Mutations at the interface of a nanobody with prephenate dehydratase

The target was a bacterial prephenate dehydratase: MSSPPAELAQLTAIHTLGPTGTNCEAAARHYAASRGLSVEIVLHRTLEEGMARVLDDPRSALLGCVVYPDLHGLVFPYLDRMVLADQFLFDTFPMLLAAREPGVRPTRVASHPAPRALVPAGVEVVLATSNAAAARSCAAGEVDGCITTRPAAEANGLAILVDHGPVPMGFTIHAHRALARRAA

The starting nanobody, numbered sequentially rather than by an antibody scheme, was: DVQLVESGGGLVQPGGSLRLSCAASGRGFSKYLFGWFRQAPGKAREFVVAIDTRGMTVDAVSLEGRFTISRDNAKNTVYLQINSLRPEDTAVYYCASVYPMFVDDIDDEESYQYWGQGTLVTVSS

A model of the two together, with the target as the first chain:
């Protein structure tokens, strides 16, 4: 629908939340590729650290996520210099409910904290340190189900009980007003 | 920004117990997962235990349940109870926090957004 203004084609960097391998990095790389931008993706431990770098570099932008805690704190202090220049949906990694055998109803489910709400109501949740760890715990018999990714389920020989599919998430591009002034 | 300050470290005897505290300031305490890491002299920093936003916990299997994390959202404080202390538990203990949506591996120190300065626990040999 909306294309980035020609001014965003001048970007040389997009700053966002790390570490490598996460949804924010993937979203930033997707955005750059889909809009034909030649940018370096720079990762930070917090978006606040990223914004500090963006404020000092007019040819850079910050990629935020709509669910980032207190995202408004990256907007209001800088209204005179920065603007929300673009936004987009990006599919986060697909999630599965899996078990050692098809057709079962698990009573103890291992899950990373982030997708935990996908565990059915009334079912005991056991916290896992990663999606891969959740699948391994289920395969080892420590629990009878897990929330995990397809590669992890397949690597552990698990049956797919429910495929929740990809989860679209909203991402934001914050750029300098001078760079984005001609936006429609 | 979240600021984290650990306290409660000190010298203890083998077999003893110690409770560490991590006071958090800044916004959003209840939205963060907290973890404890430790770094023994000359060693890499390693994962000890984490607690999520709903109070669920996960620990490093090698620690055999001797480390218990808890949180008090009213006081914005996270605790680490260490029991049956051994000389190999001698380390600087660090509190860290992360918003779980943005990280995959909770036991990876690179996943954490905010860190305290650490508190030293020494177990006499």
């Amino acid at each position: 629908m909306s294309s980035p203004p020609a001014e965003l084609a001048q970007l040389t960097a997009i700053h966002t939340l790390g570490p490598t391998g996460t949804n924010c990095e993937a979203a930033a790389r997707h955005y750059a590729a889909s809009r034909g931008l030649s940018v370096e993706i720079v990762l930070h431990r917090t978006l606040e650290e990223g914004m500090a770098r963006v404020l000092d570099d007019p040819r850079s932008a910050l990629l935020g996520c709509v669910v980032y805690p207190d995202l408004h704190g990256l907007v209001f202090p800088y209204l005179d210099r920065m603007v929300l220049a673009d936004q987009f949906l990006f599919d986060t990694f697909p999630m599965l409910l899996a078990a050692r055998e098809p057709g079962v109803r698990p009573t103890r489910v291992a899950s990373h904290p982030a997708p935990r709400a996908l565990v059915p109501a009334g079912v005991e949740v056991v916290l896992a340190t990663s999606n891969a760890a959740a699948a391994r715990s289920c395969a080892a018999g420590e629990v009878d189900g897990c929330i995990t990714t397809r590669p992890a389920a397949e690597a552990n020989g698990l049956a797919i009980l429910v495929d929740h599919g990809p989860v679209p998430m909203g991402f934001t591009i914050h750029a300098h007003r001078a760079l984005a002034r001609r936006a429609a | 920004d979240v600021q984290l300050v650990e306290s409660g470290g000190g010298l203890v005897q083998p077999g003893g117990s110690l409770r560490l505290s991590c006071a958090a300031s800044g916004r959003g305490f209840s939205k963060y997962l907290f973890g404890w890491f430790r770094q023994a002299p000359g060693k890499a920093r390693e994962f000890v235990v984490a607690i999520d936003t709903r109070g669920m916990t996960v620990d490093a299997v090698s620690l055999e349940g001797r480390f218990t994390i808890s949180r008090d959202n009213a006081k914005n404080t996270v605790y680490l109870q260490i029991n049956s202390l051994r000389p190999e538990d001698t380390a600087v203990y660090y509190c860290a926090s992360v918003y779980p949506m943005f990280v995959d591996d909770i036991d990876d120190e690179e996943s954490y957004q905010y860190w305290g300065q650490g508190t030293l626990v020494t177990v006499s040999s």

All structures and outcomes here were computed predictions, and none was measured.

The first mutant had leucine in place of Met56 in CDR2 and methionine in place of Gln113 in CDR3. Met56 had rested on the target's strand residue Leu127, while Gln113 had only grazed its Leu17, Arg45, Thr46 and Tyr68. Predicted binding was improved, and the mutant became the incumbent, the design on which further mutations were made. Leu56 reached the target's Val125 as well as Leu127, and Met113 settled against Leu17, Thr46 and Tyr68. Fuller nonpolar contact at either site could have explained the gain.

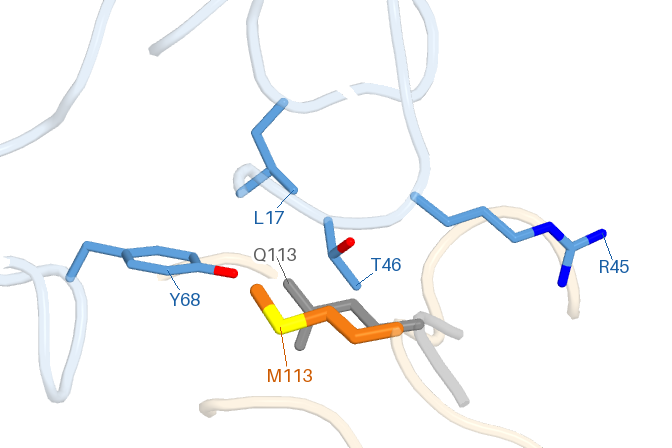
Methionine (orange) in place of Gln113 (gray), with target residues Leu17, Arg45, Thr46 and Tyr68 (blue). Throughout, dashed lines are the polar contacts of just the one model drawn; only those that persist from model to model count as bonds in the text.

The second mutant carried leucine in place of Pro100 and tyrosine in place of Phe102, both in CDR3. Pro100 had touched the target's Pro113, and Phe102 had sat among its Leu17, Cys65, Val67 and Tyr68. This pair scored far below the incumbent. Leu100 added contact with the target's Ala114, while Tyr102 exchanged Val67 for Cys24 and hydrogen-bonded to the backbone of Tyr68. The hydroxyl may have suited this hydrophobic pocket poorly, or the loop may have needed proline's rigidity.

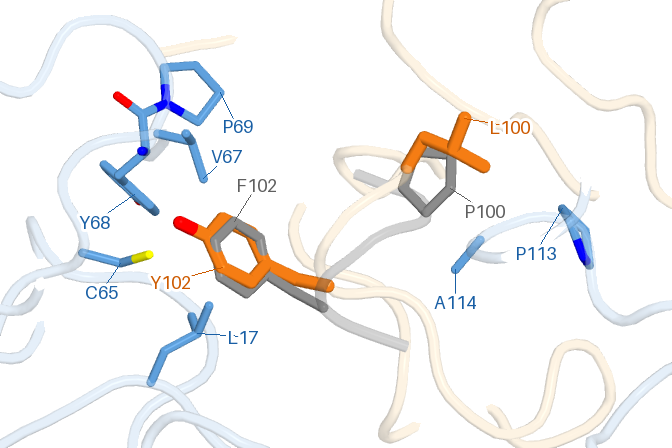
Leucine in place of Pro100 and tyrosine in place of Phe102, with target residues including Leu17, Tyr68 and Pro113.

Next came aspartate in place of Phe102, the pocket's occupant, and phenylalanine in place of Glu110, a CDR3 residue that had lain against the target's Pro19. Predicted binding was greatly reduced, and the nanobody could not be placed reliably on the target. Burying a carboxylate among hydrophobic side chains is costly, which made Asp102 the likelier cause.

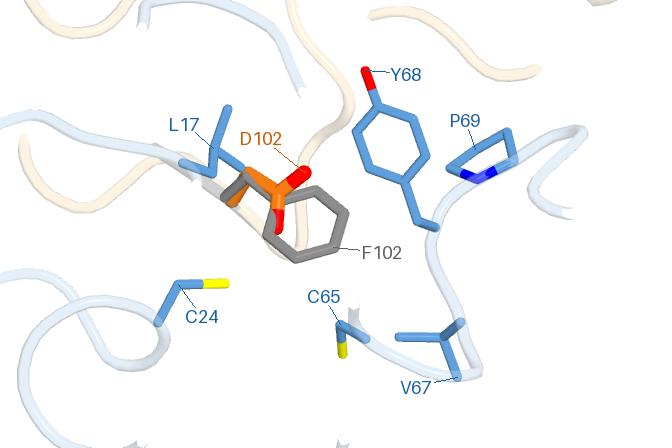
Aspartate in place of Phe102, overlaid on the incumbent's pose near the target's Leu17, Cys65, Val67 and Tyr68.

In CDR2, asparagine in place of Asp52 was paired with lysine in place of Arg54. Asp52 had contacted the target's Pro113 and Leu127, and Arg54 had leaned on its Arg116 despite their shared positive charge. The mutations were predicted to impair binding severely. Asn52 only brushed Leu127, Lys54 found no stable partner, and a salt bridge from the binder's Arg27 to the target's Asp70 disappeared. Removing a negative charge near Arg116 may have unsettled the interface.

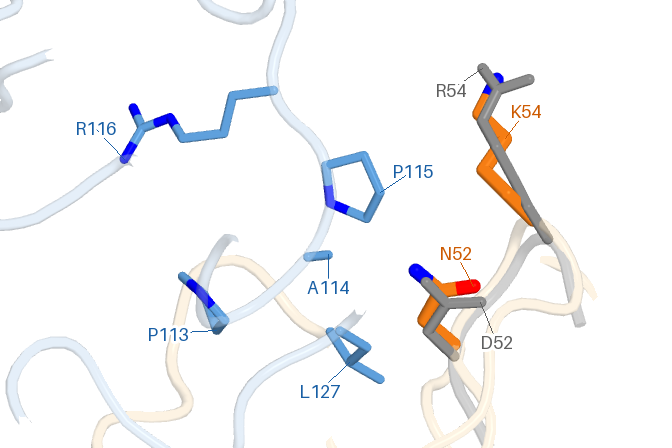
Asparagine in place of Asp52 and lysine in place of Arg54, with the target's Pro113, Arg116 and Leu127.

The fifth mutant combined tryptophan in place of Phe102, at the pocket, with threonine in place of Ile106. This CDR3 isoleucine had pressed against the target's His112, Pro113 and Thr129, sharing a backbone hydrogen bond with Thr129. The mutant scored far below the incumbent and yielded no dependable model of the complex. The indole may have been too bulky, or threonine too small and polar to replace isoleucine.

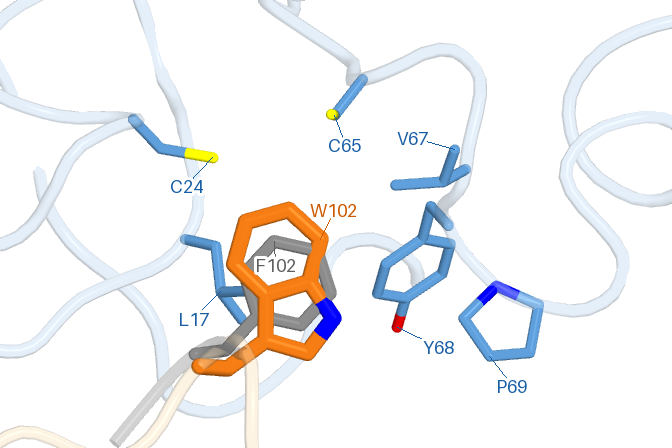
Tryptophan in place of Phe102, with the target's Leu17, Cys24, Cys65 and Tyr68.

Glycine in place of Tyr99, a CDR3 residue that had covered the target's Pro69, was then tried with leucine in place of the pocket residue Phe102. Predicted binding fell sharply. The pose was too uncertain for contacts to be read, but losing both rings probably removed nonpolar surface, and glycine may also have loosened the loop.

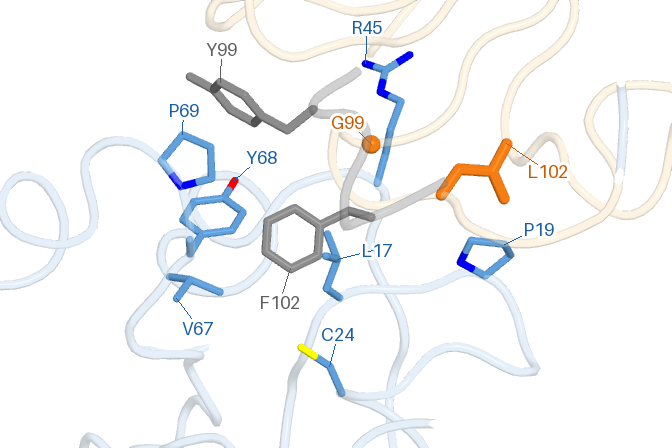
Glycine in place of Tyr99 and leucine in place of Phe102, with the target's Leu17, Tyr68 and Pro69.

The seventh mutant had aspartate in place of Leu56 and leucine in place of Val58. In the incumbent, these CDR2 residues had together spanned the target's Val125, Leu127 and Thr129. Predicted binding was reduced. Asp56 formed a salt bridge with the target's Arg116 but lost Val125, while Leu58 added Ala128. The ion pair may not have repaid the loss of hydrophobic contact along the strand, although the larger residue at position 58 could also have contributed.

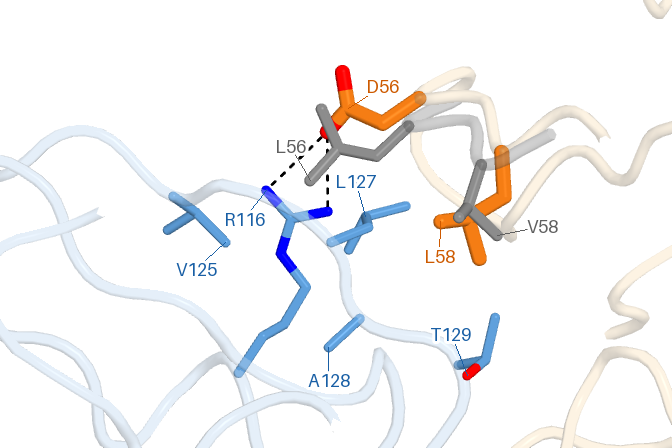
Aspartate in place of Leu56 and leucine in place of Val58, with the target's Arg116, Val125, Leu127 and Thr129.

Valine in place of Leu56 followed, together with isoleucine in place of Thr57. Leu56 had bridged the target's Val125 and Leu127, whereas Thr57 had scarcely reached Leu127. The result scored far below the incumbent. Val56 retained only Leu127, and Ile57 made no lasting contact. Farther away, the binder's Pro100 and Met113 parted from the target's Pro113 and Thr46, respectively. Valine appeared too short to reach Val125, and the altered loop may have shifted the whole pose.

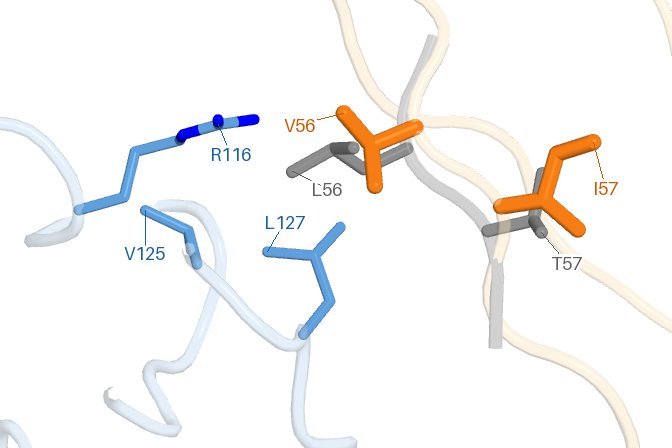
Valine in place of Leu56 and isoleucine in place of Thr57, with the target's Arg116, Val125 and Leu127.

The ninth mutant introduced serine in place of Thr53 in CDR2 and glutamate in place of Asp104 in CDR3. Thr53 had lacked a consistent partner, and Asp104 had made a backbone hydrogen bond with the target's His112. These mutations were predicted to improve binding, and both passed into the new incumbent. Ser53 remained free and Glu104 kept the hydrogen bond. Elsewhere, the binder's Asp107 regained contact with the target's Thr129, and Asp52 left Pro113. The contacts did not explain the gain, since the Asp107 contact had also returned in poorer mutants.

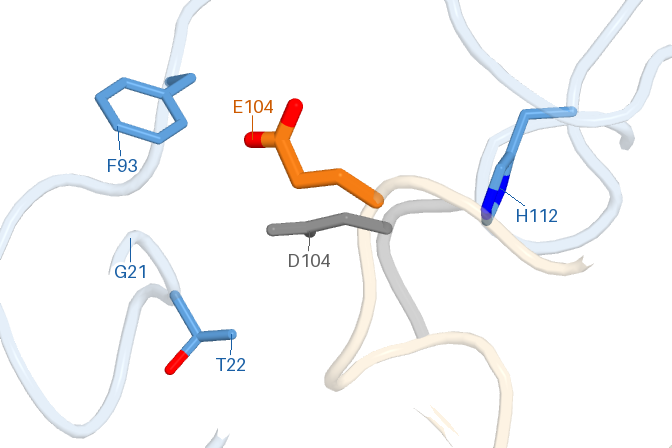
Glutamate in place of Asp104, with the target's Gly21, Thr22, Phe93 and His112.

Threonine in place of Phe102 was next combined with arginine in place of Tyr114, also in CDR3. Phe102's partners by then included the target's Cys24, and Tyr114 had rested on its Thr46. Predicted binding was much reduced, and no reliable pose emerged. Threonine probably left the pocket underfilled, while arginine may have brought positive charge too near the target's Arg45.

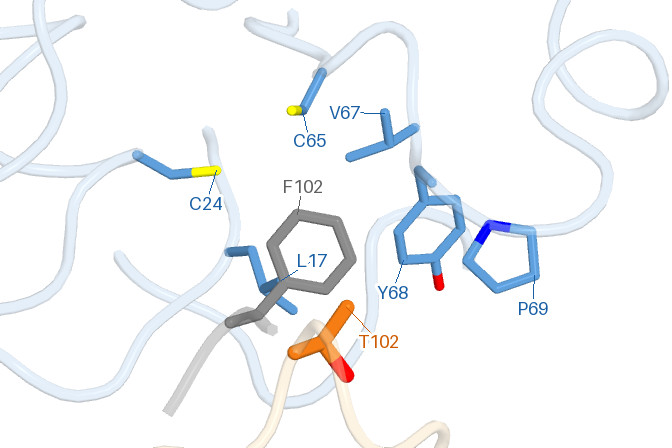
Threonine in place of Phe102, with the target's Leu17, Cys24, Cys65 and Val67.

The eleventh mutant had methionine in place of Pro100, which had adjoined the target's Pro113, and isoleucine in place of Phe102 in the pocket. It scored far below the incumbent. Met100 still touched Pro113, although the binder's Leu33 no longer did. Ile102 kept the target's Leu17 and Tyr68 but lost Cys24, Cys65 and Val67, suggesting that the pocket required a ring's shape and reach as well as hydrophobicity.

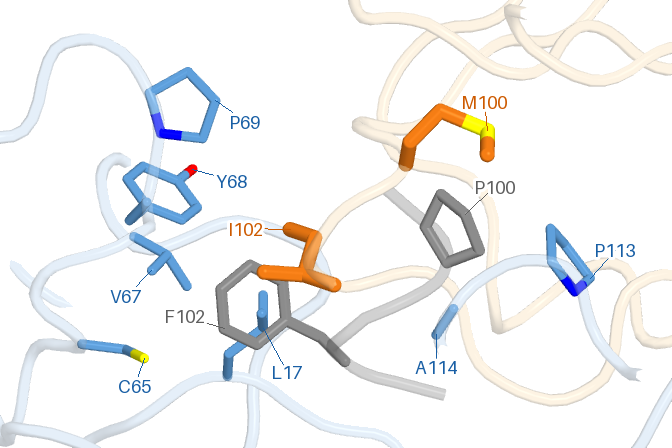
Methionine in place of Pro100 and isoleucine in place of Phe102, with the target's Leu17, Tyr68 and Pro113.

Serine in place of Tyr99 and threonine in place of Pro100 altered the residues that had met the target's Pro69 and Pro113, respectively. Together they were predicted to impair binding. Both contacts survived, but the binder's Asp52 lost a salt bridge to the target's Arg116, and Leu33 drew away from Pro113. Small polar residues may have supported CDR3 less well, even though new contacts appeared elsewhere.

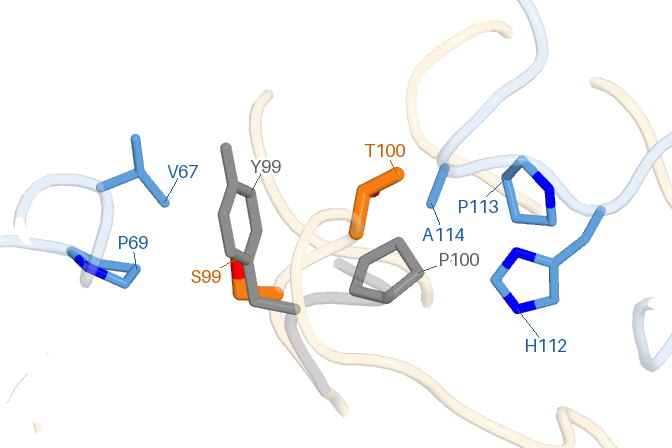
Serine in place of Tyr99 and threonine in place of Pro100, with the target's Pro69, His112 and Pro113.

The thirteenth mutant carried methionine in place of Tyr99, the partner of the target's Pro69, and serine in place of Ile106, which had lain across its His112, Pro113 and Thr129. Predicted binding dropped steeply, and the arrangement of the complex was uncertain. As with threonine earlier, a small polar residue at position 106 may have given up needed hydrophobic contact, although neither was tested alone.

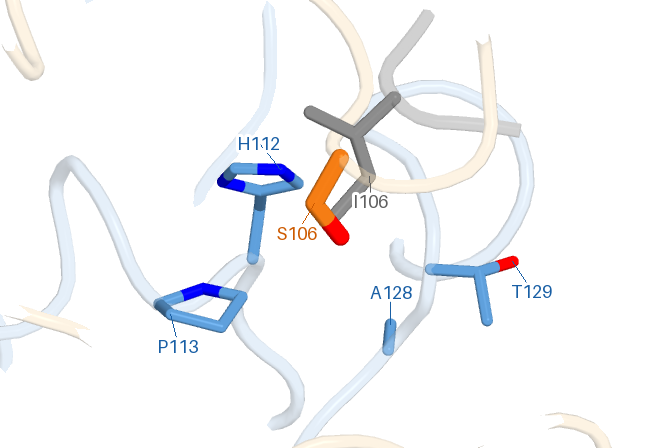
Serine in place of Ile106, with the target's His112, Pro113, Ala128 and Thr129.

Aspartate in place of Arg27 in CDR1 was then paired with lysine in place of Ser111 in CDR3. Arg27 had formed a salt bridge with the target's Asp70, and Ser111 had just skimmed its Pro19. This mutant scored far below the incumbent. Lys111 made fuller contact with Pro19, but Asp27 had no steady partner. Reversing the charge opposite Asp70 was the more plausible cause.

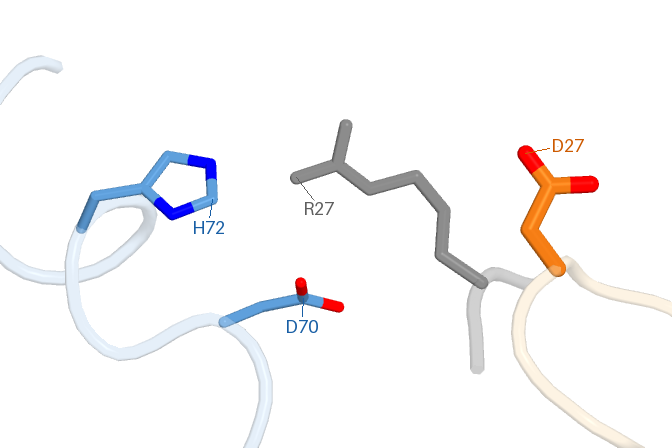
Aspartate in place of Arg27, with the target's Asp70 and His72.

The fifteenth mutant had methionine in place of Tyr32 in CDR1 and lysine in place of Arg54. Tyr32 had made glancing contact with the target's Pro69, and Arg54 had remained against its Arg116. Predicted binding was improved, and the mutant replaced the incumbent. Met32 made no persistent contact, while Lys54 touched Arg116 without the close approach of like charges, which may have eased repulsion. The same lysine had been present in the fourth mutant, so Asn52 became the stronger suspect there, although the backgrounds differed.

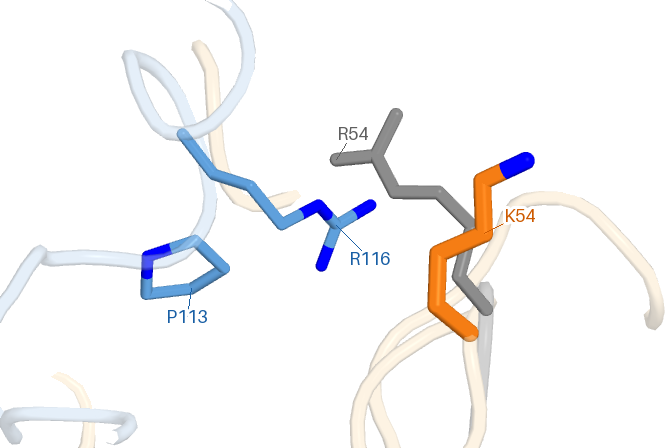
Lysine in place of Arg54, with the target's Pro113 and Arg116.

This mutant was the best design overall and scored far above the starting nanobody, with a confidently modelled interface. It had acquired Met32, Ser53, Lys54, Leu56, Glu104 and Met113: DVQLVESGGGLVQPGGSLRLSCAASGRGFSKMLFGWFRQAPGKAREFVVAIDSKGLTVDAVSLEGRFTISRDNAKNTVYLQINSLRPEDTAVYYCASVYPMFVEDIDDEESYMYWGQGTLVTVSS

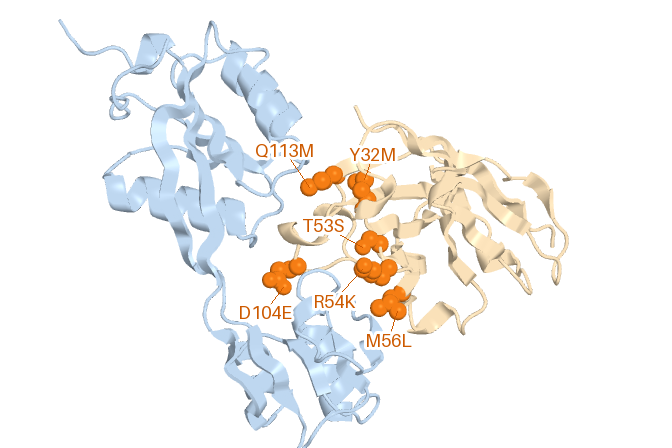
The final complex, with the target pale blue, the binder pale orange and side chains that differ from the start as orange spheres.

Overall, the predictions favored a CDR3 anchored by Phe102 in the pocket formed by the target's Leu17, Cys65, Val67 and Tyr68. Around it, they favored Tyr99 and Pro100 against the target's prolines, hydrophobic Ile106 against Pro113 and Thr129, and Met113 against Leu17 and Thr46. In CDR2, position 56 appeared to need a nonpolar side chain able to meet both Val125 and Leu127 on the target's strand.

Complementary polar contacts completed the final model. The binder's Arg27 paired with the target's Glu48 and Asp70, and Glu104 hydrogen-bonded to its Asn131. The target's Arg116 received a salt bridge from Asp52 and a hydrogen bond from Ser53, with Lys54 alongside. Because mutations came in pairs, each individual preference remained an inference. Within that limit, the predictions argued against replacing Phe102, Tyr99 or Pro100, placing a small polar residue at position 106 or a short or acidic one at position 56, reversing the charge of Arg27, and neutralizing Asp52.